Interviewer: The target is a bacterial DUF1905 domain-containing protein: MFEADLVRWPGESAWVFAPVPAEHAPERAGAFGRVPVTATVDGTRWATSVWRDKEAGWLLAVPKRIRAGKDHGDVVRVEVEVDPSRLGT

The starting nanobody is: QVQLQESGGGLVQAGGSLRLSCAASGGTGDIIVLAWFRQAPGKAREFAAGIFVFSGSTDYEDSVKGRFTISRDNAKNTMYLQMNSLKPEDTAVYYCAAFVVPEDGTNPDDPESDYWGKGTQVTVSS

The predicted pose of the binder on its target:
């Protein structure tokens, strides 16, 4: 478990991300740095992926329903578990 | 649903160039990554190049770095793969891929989807 400050990416994107520290990130990446995970944000659990951006590091996209009104600069509590049943997909 | 349409494949001599296009349509607002994969005869499909839609950051498989350039036209929801200095080892079916994460989270049991084009053949003769 870790805390992350939500980041809305600059530009026209609607995406809000939780940065994932290296010690909580997968040790290997799939295609284009994608690793399927089960994520928990503020107690809400769902299946998704984390993505490795070369400059920004590991990112978890946090959909609107999951972040429940939180936005850029708000703090969330995060858990990430690699989903081995979806690796290689 | 996202639909992907590739074009630009063909036969080219070693050292030549090709430009692949991938037009995305349908529910394109939730695309987080656009990518090109390729599958050579008798081999697994492998990543070649990708672009994060939100940041424009690109990444490349080592074997194509410096020769291939991925780009995106935001106005048209179209991505391109410029392939220069082609080698016979680049011969493969090239697939456009779109990775989608629904931003509104309306279906928690199916939170993301991957869409693939039908592929376009690239053949590099020596």
């Amino acid at each position: 478990m870790f805390e992350a400050d939500l980041v809305r990416w600059p530009g026209e994107s609607a995406w809000v991300f939780a940065p994932v520290p290296a010690e909580h990130a997968p040790e290997r990446a799939g295609a284009f740095g994608r690793v399927p995970v089960t994520a928990t944000v503020d107690g809400t659990r769902w299946a998704t992926s984390v993505w490795r951006d070369k400059e920004a590091g590991w990112l978890l996209a946090v959909p609107k329903r999951i972040r429940a009104g939180k936005d850029h600069g708000d703090v969330v509590r995060v858990e990430v578990e690699v989903d081995p049943s979806r690796l290689g997909t | 649903q996202v639909q992907l349409q590739e074009s630009g494949g063909g036969l080219v001599q070693a050292g030549g160039s090709l430009r692949l296009s991938c037009a995305a349509s349908g529910g394109t607002g939730d695309i987080i990554v656009l990518a090109w994969f390729r599958q050579a005869p008798g081999k697994a499909r492998e990543f070649a190049a990708g672009i994060f839609v939100f940041s424009g950051s690109t990444d490349y498989e080592d074997s194509v770095k410096g020769r291939f350039t991925i780009s995106r036209d935001n106005a048209k929801n179209t991505m391109y793969l410029q392939m220069n200095s082609l080698k016979p080892e680049d011969t493969a079916v090239y697939y456009c891929a779109a990775f989608v994460v629904p931003e509104d989270g309306t279906n928690p049991d199916d939170p993301e989807s991957d869409y693939w084009g039908k592929g376009t053949q690239v053949t590099v003769s020596s």

Designer: Nothing here is measured in a lab; the structures, and the effect assigned to each change, are computed predictions.

Interviewer: Numbering each chain sequentially, what happens with the binder mutations p.Phe52Leu and p.Asp59Ala?

Designer: The pair scores below the start. In CDR2, Phe52 lies against the target's Phe32, Trp51, Arg52 and Asp53, while the smaller leucine reaches only Trp51 and Asp53. Ala59 still meets target Phe32. Reduced packing may be the cost.

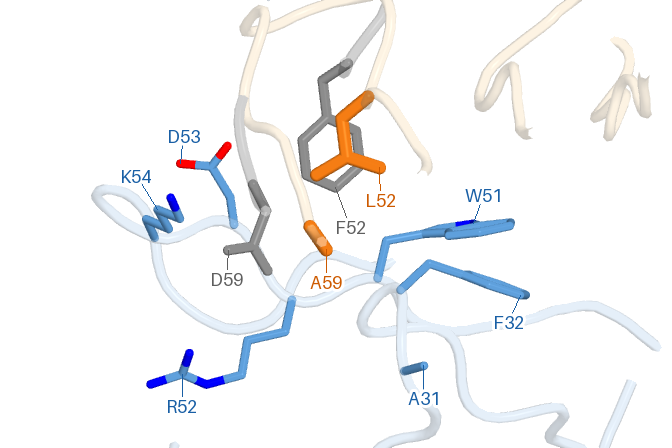
Mutations p.Phe52Leu and p.Asp59Ala near target Phe32, Trp51 and Asp53, with old side chains gray, new ones orange and target residues blue. Here and below, any dashes link polar atoms that lie close in one sampled model; the text follows the consensus of the predictions, so the two can differ.

Interviewer: What about p.Phe52Tyr, p.Phe54Lys, p.Ser57Ala and p.Asp104Ser?

Designer: They are strongly disfavored by the calculation, which cannot place this binder reliably. In the parent sequence, Phe54 sits against target Trp9, Phe17 and Leu59, and Ser57 hydrogen-bonds to target Asp53. A charged lysine plausibly suits that greasy patch poorly, but no mutation is isolated.

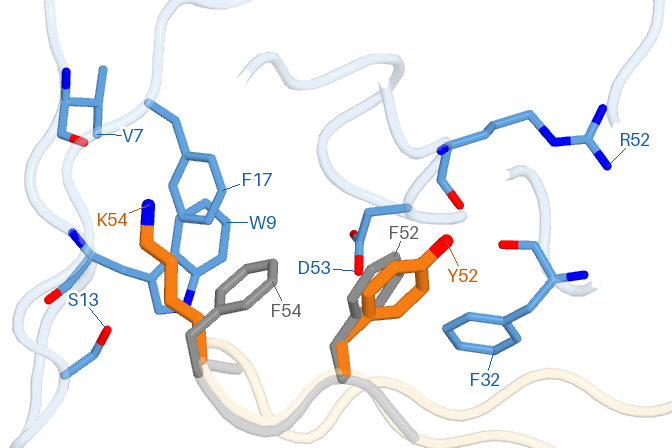
Mutations p.Phe54Lys and p.Phe52Tyr, overlaid on the earlier pose, near target Trp9, Phe17 and Phe32.

Interviewer: And p.Ile32Leu with p.Ser57Lys?

Designer: That ranks worse. Leu32, in CDR1, adds target Trp15 to its contacts with Phe17 and Trp51. Lys57 replaces serine's hydrogen bond with salt bridges to target Asp53 and Glu55, but binder Thr58 loses its backbone bond to target Lys54. The long lysine may unsettle CDR2.

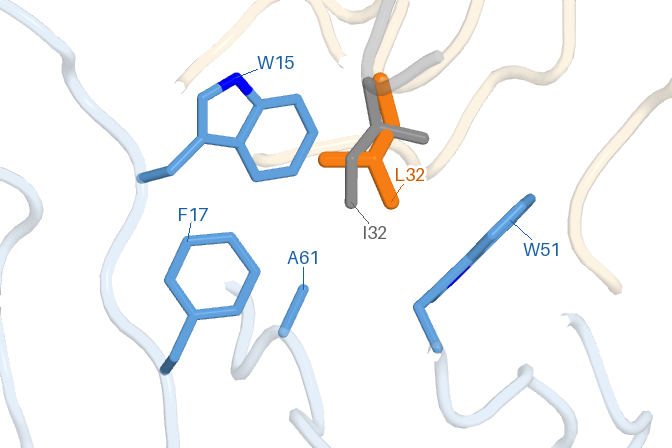
Mutation p.Ile32Leu beside target Trp15, Phe17 and Trp51.

Interviewer: How do p.Ser57Tyr and p.Pro111Ile fare?

Designer: They score below the parent sequence. Tyr57 leans on target Lys54 and gives up the Asp53 hydrogen bond, while Ile111, in CDR3, meets target Ala47 as proline does. Binder Thr58 again loses its bond, and Asp114 its salt bridge to target Arg34. Position 57 may have little room for bulk.

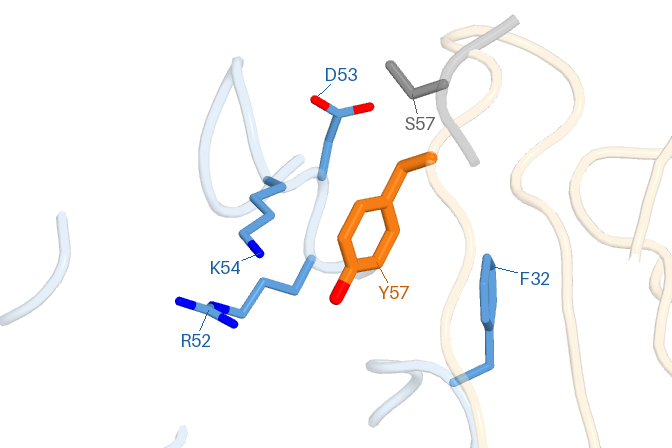
Mutation p.Ser57Tyr near target Asp53 and Lys54.

Interviewer: Take p.Ile31Leu, p.Phe52Gln, p.Asp104Ala and p.Gly105Asp.

Designer: The calculation disfavors them. Position 31 only grazes target Trp15 either way. Polar Gln52 trades the ring's broad packing for a hydrogen bond to the backbone of target Arg52. In CDR3, Ala104 drops the backbone bond to target Arg65, while Asp105 forms a salt bridge to it. The gains apparently fail to cover the losses.

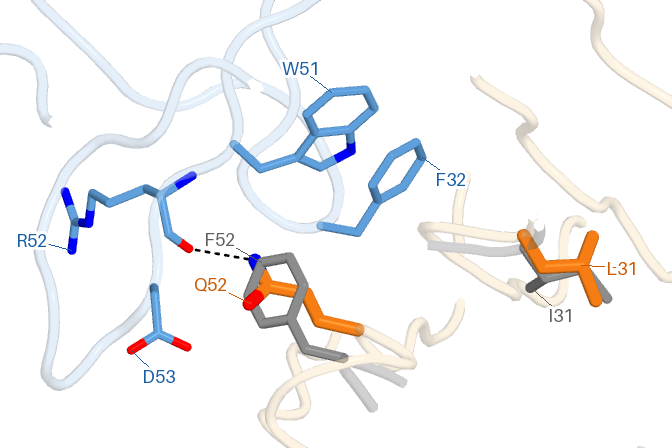
Mutations p.Phe52Gln and p.Ile31Leu, with target Phe32, Trp51 and Arg52.

Interviewer: What comes of p.Phe52Tyr with p.Phe99Glu?

Designer: This variant ranks worse. Tyr52 hydrogen-bonds to the backbone of target Phe32 and Arg52. Glu99, in CDR3, keeps target Trp51 and gains Phe32 and a salt bridge to Arg34. However, binder Thr58 loses its bond, and binder Lys65 approaches the like-charged target Lys54. Placing a carboxylate among aromatic rings may also be costly.

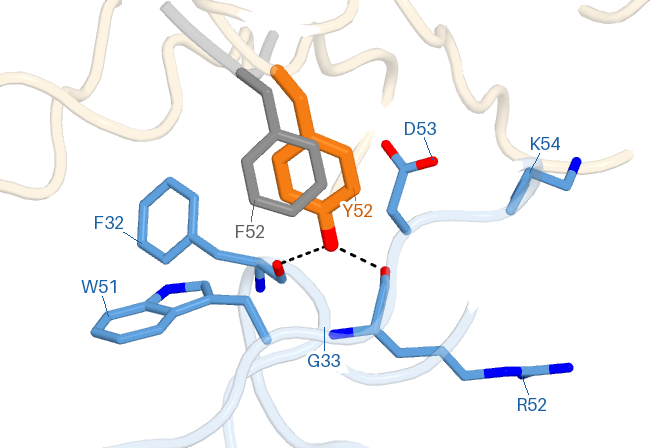
Mutation p.Phe52Tyr near target Phe32, Trp51 and Arg52.

Interviewer: And p.Asp104Gln plus p.Asp114Val?

Designer: These score above the start, and both enter the parent sequence. Gln104 loses the backbone bond to target Arg65, and Val114 loses the salt bridge to target Arg34, which binder Phe99 now lies against. The contacts don't readily explain the gain, but those two bonds appear dispensable.

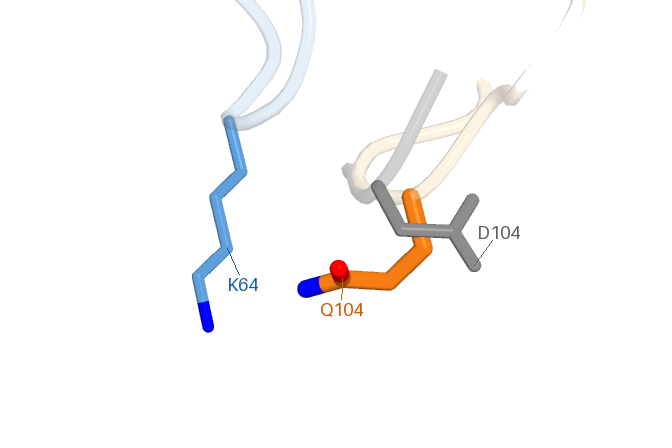
Mutation p.Asp104Gln near target Lys64.

Interviewer: What about p.Val33Asn, p.Ile51Leu, p.Phe54Leu and p.Ser57Ala?

Designer: They rank worse than the new parent sequence. Asn33 keeps target Trp51 but loses Phe32, and Leu51 gives up a faint contact with that same ring. Leu54 loses target Leu59 and the backbone bond to Trp9, while Ala57 has no hydroxyl for target Asp53. Several small losses may add up.

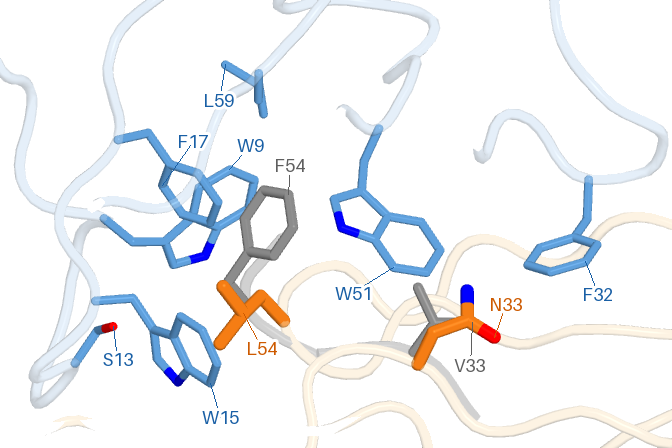
Mutations p.Phe54Leu and p.Val33Asn near target Trp9, Phe17, Phe32 and Trp51.

Interviewer: How does the calculation treat p.Phe54Val with p.Asp59Tyr?

Designer: They score about level, so the parent sequence stays. Val54 no longer reaches target Leu59 but retains Trp9, Trp15, Phe17 and the backbone bond. Tyr59 keeps target Phe32 and adds hydrogen bonds to the backbone of Arg52 and Lys54. Either both mutations are tolerated or one offsets the other.

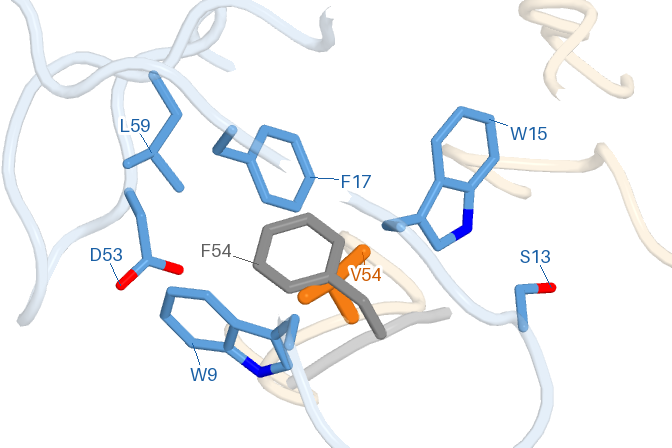
Mutation p.Phe54Val beside target Trp9, Trp15, Phe17 and Leu59.

Interviewer: And p.Glu103Gln with p.Gly105Ala?

Designer: The calculation favors them, and both are carried forward. Neutral Gln103 surrenders the salt bridge to target Arg67, keeps its backbone pairing with Lys64, and shifts from Pro63 to Ala14 and Trp15. Ala105 loses the backbone bond to target Arg65. An amide may sit more comfortably beside tryptophan, or alanine may stiffen the loop.

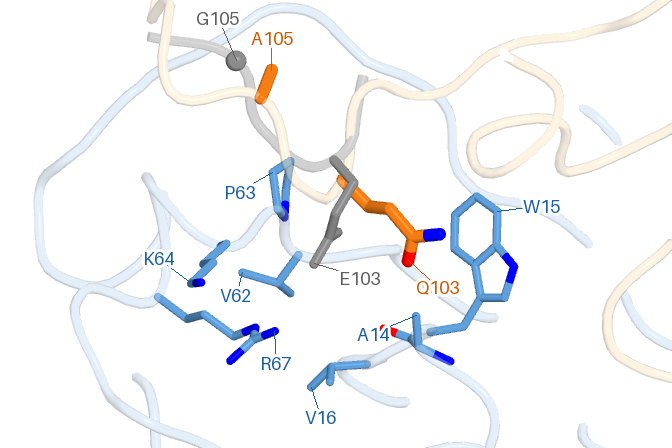
Mutations p.Glu103Gln and p.Gly105Ala near target Trp15, Lys64 and Arg67.

Interviewer: What do p.Phe52Leu and p.Val101Ile do?

Designer: Together they score below the parent sequence. Leu52 leaves target Trp51 and Arg52, touching only Asp53. The longer Ile101, in CDR3, adds target Ala61 to Trp15 and Trp51. Losing cover on Trp51 may outweigh that addition.

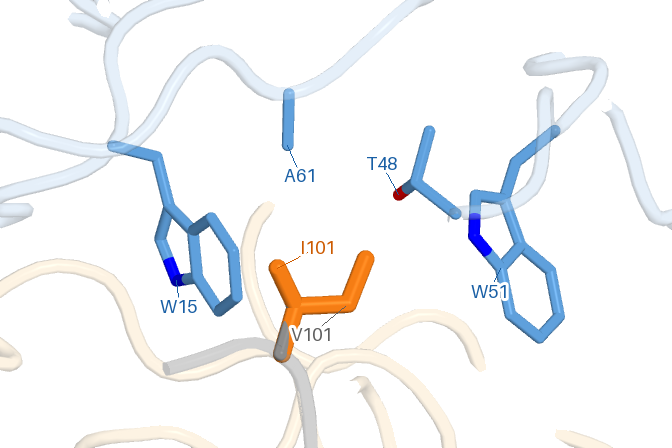
Mutation p.Val101Ile near target Trp15, Trp51 and Ala61.

Interviewer: What about p.Ile32Leu with p.Gln104Asn?

Designer: That is disfavored. Leu32 meets the same target rings as isoleucine: Trp15, Phe17 and Trp51. The shorter Asn104 still brushes target Lys64, though no longer Ala14. Such small contact changes leave the drop unexplained.

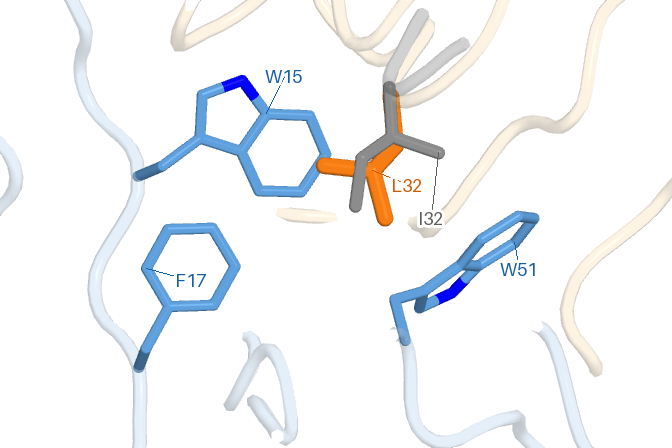
Mutation p.Ile32Leu against target Trp15, Phe17 and Trp51.

Interviewer: And p.Phe52Lys, p.Phe54Met, p.Ser57Asp and p.Ala105Glu?

Designer: They score far below the parent sequence. Lys52 exchanges its packing for a hydrogen bond to the backbone of target Arg52, Met54 loses target Leu59, and Glu105 hardly reaches target Arg65. Asp57 puts a negative charge beside target Asp53, where serine makes a hydrogen bond. Repulsion and thinner hydrophobic contact are plausible causes.

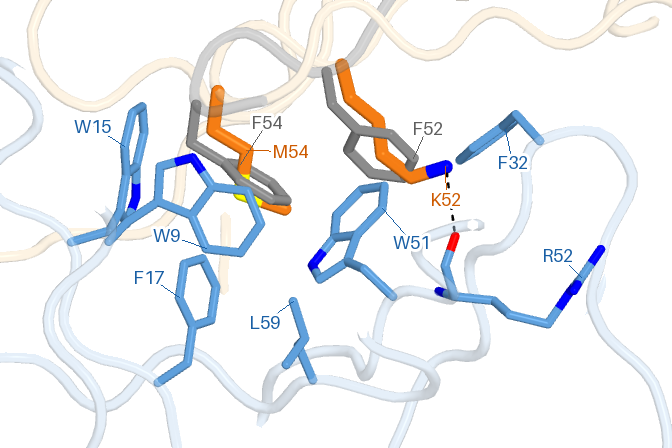
Mutations p.Phe54Met and p.Phe52Lys near target Trp9, Trp51, Arg52 and Leu59.

Interviewer: How about p.Ile32Leu, p.Val53Thr, p.Pro102Leu and p.Pro111Phe?

Designer: This set ranks better and becomes the parent sequence. Leu32 keeps the same partners, while Thr53 and Leu102 only skim target Trp15 and Pro63, respectively. Where Pro111 has no lasting contact, phenylalanine reaches target Trp46, Pro63, Arg65 and Ile66. Binder Gln103 also gains backbone pairing with target Arg65. Covering that largely nonpolar patch is an attractive explanation, though Phe111 is never tried alone.

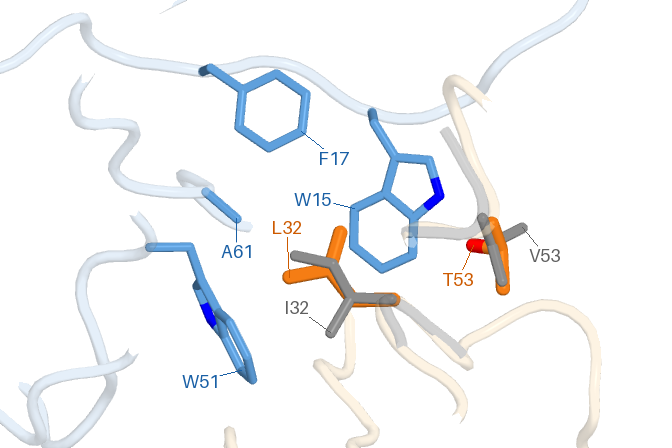
Mutations p.Ile32Leu and p.Val53Thr near target Trp15, Phe17 and Trp51.

Interviewer: What happens with p.Ile51Phe and p.Thr53Lys?

Designer: The pair ranks worse. These CDR2 positions lose their light contacts with target Phe32 and Trp15, and neighboring binder Phe52 shifts from target Phe32 to Arg52. The larger side chains may act indirectly, by reshaping the loop.

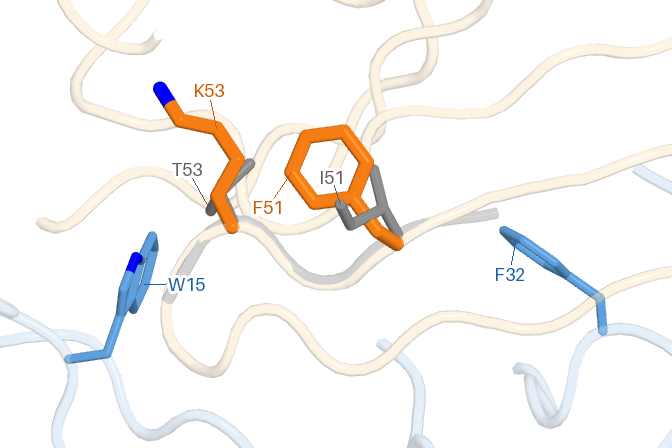
Mutations p.Ile51Phe and p.Thr53Lys near target Trp15 and Phe32.

Interviewer: And p.Val33Ala, p.Phe52Leu and p.Thr58Glu?

Designer: They are favored by the calculation, and all are kept. Ala33 and Leu52 both release target Phe32 but hold Trp51, and Glu58 loses the backbone bond to target Lys54. Binder Ser57 now bonds to that backbone, while Ser55 takes over the hydrogen bond to target Asp53. The smaller residues may let CDR2 settle differently. Since Leu52 also appears in two disfavored variants, its effect may depend on its neighbors.

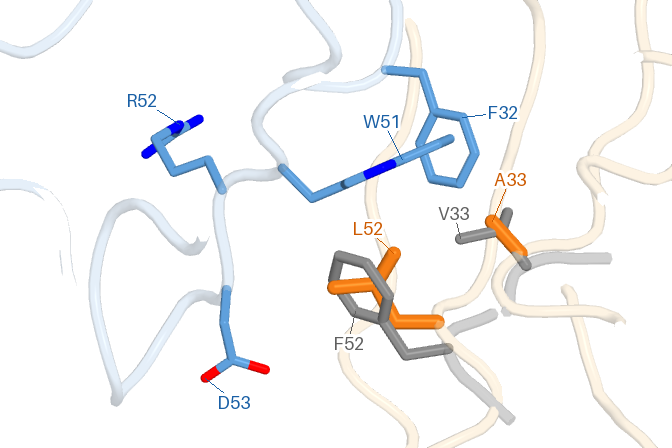
Mutations p.Phe52Leu and p.Val33Ala near target Phe32, Trp51 and Asp53.

Interviewer: Which design is best overall?

Designer: That one, which ranks far better than the start and has a confidently predicted interface: QVQLQESGGGLVQAGGSLRLSCAASGGTGDILALAWFRQAPGKAREFAAGILTFSGSEDYEDSVKGRFTISRDNAKNTMYLQMNSLKPEDTAVYYCAAFVVLQQATNPDDFESVYWGKGTQVTVSS

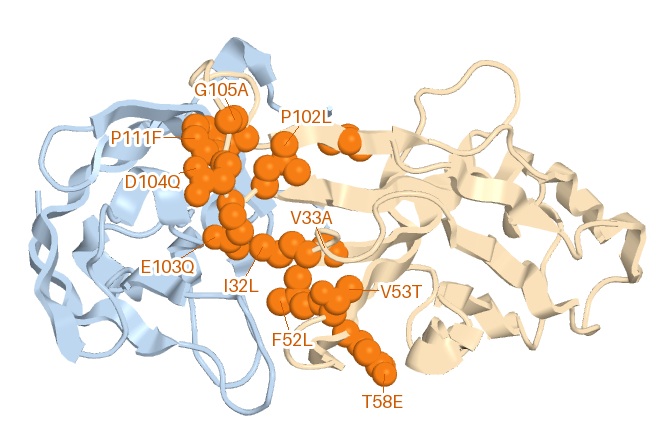
The final complex, with the target pale blue, the binder pale orange and side chains differing from the start as orange spheres.

Interviewer: What does this target want from a binder?

Designer: The predictions favor hydrophobic cover for its aromatic residues. Binder Leu32, Ala33, Leu52 and Phe99 gather around target Trp51, Val101 meets Trp15, and framework Phe47 meets Phe32. Binder Phe54 covers target Trp9, Trp15, Phe17 and Leu59, although valine is tolerated alongside Tyr59. An aromatic ring at binder position 111 appears to suit the patch around target Trp46 and Ile66.

For polar contacts, they favor small serines at binder positions 55 and 57 beside target Asp53, and neutral glutamines at 103 and 104 near target Lys64 and Arg65. Binder Glu112 retains bonds to target Arg34 and Ser49 and adds Arg86, though it is never varied.

They disfavor variants with polar or charged residues at binder position 52, lysine at 54, or replacements for Ser57, always in combination with other mutations. Extra salt bridges are no guarantee either: every variant whose new side chain forms one ranks worse, while two favored steps give one up.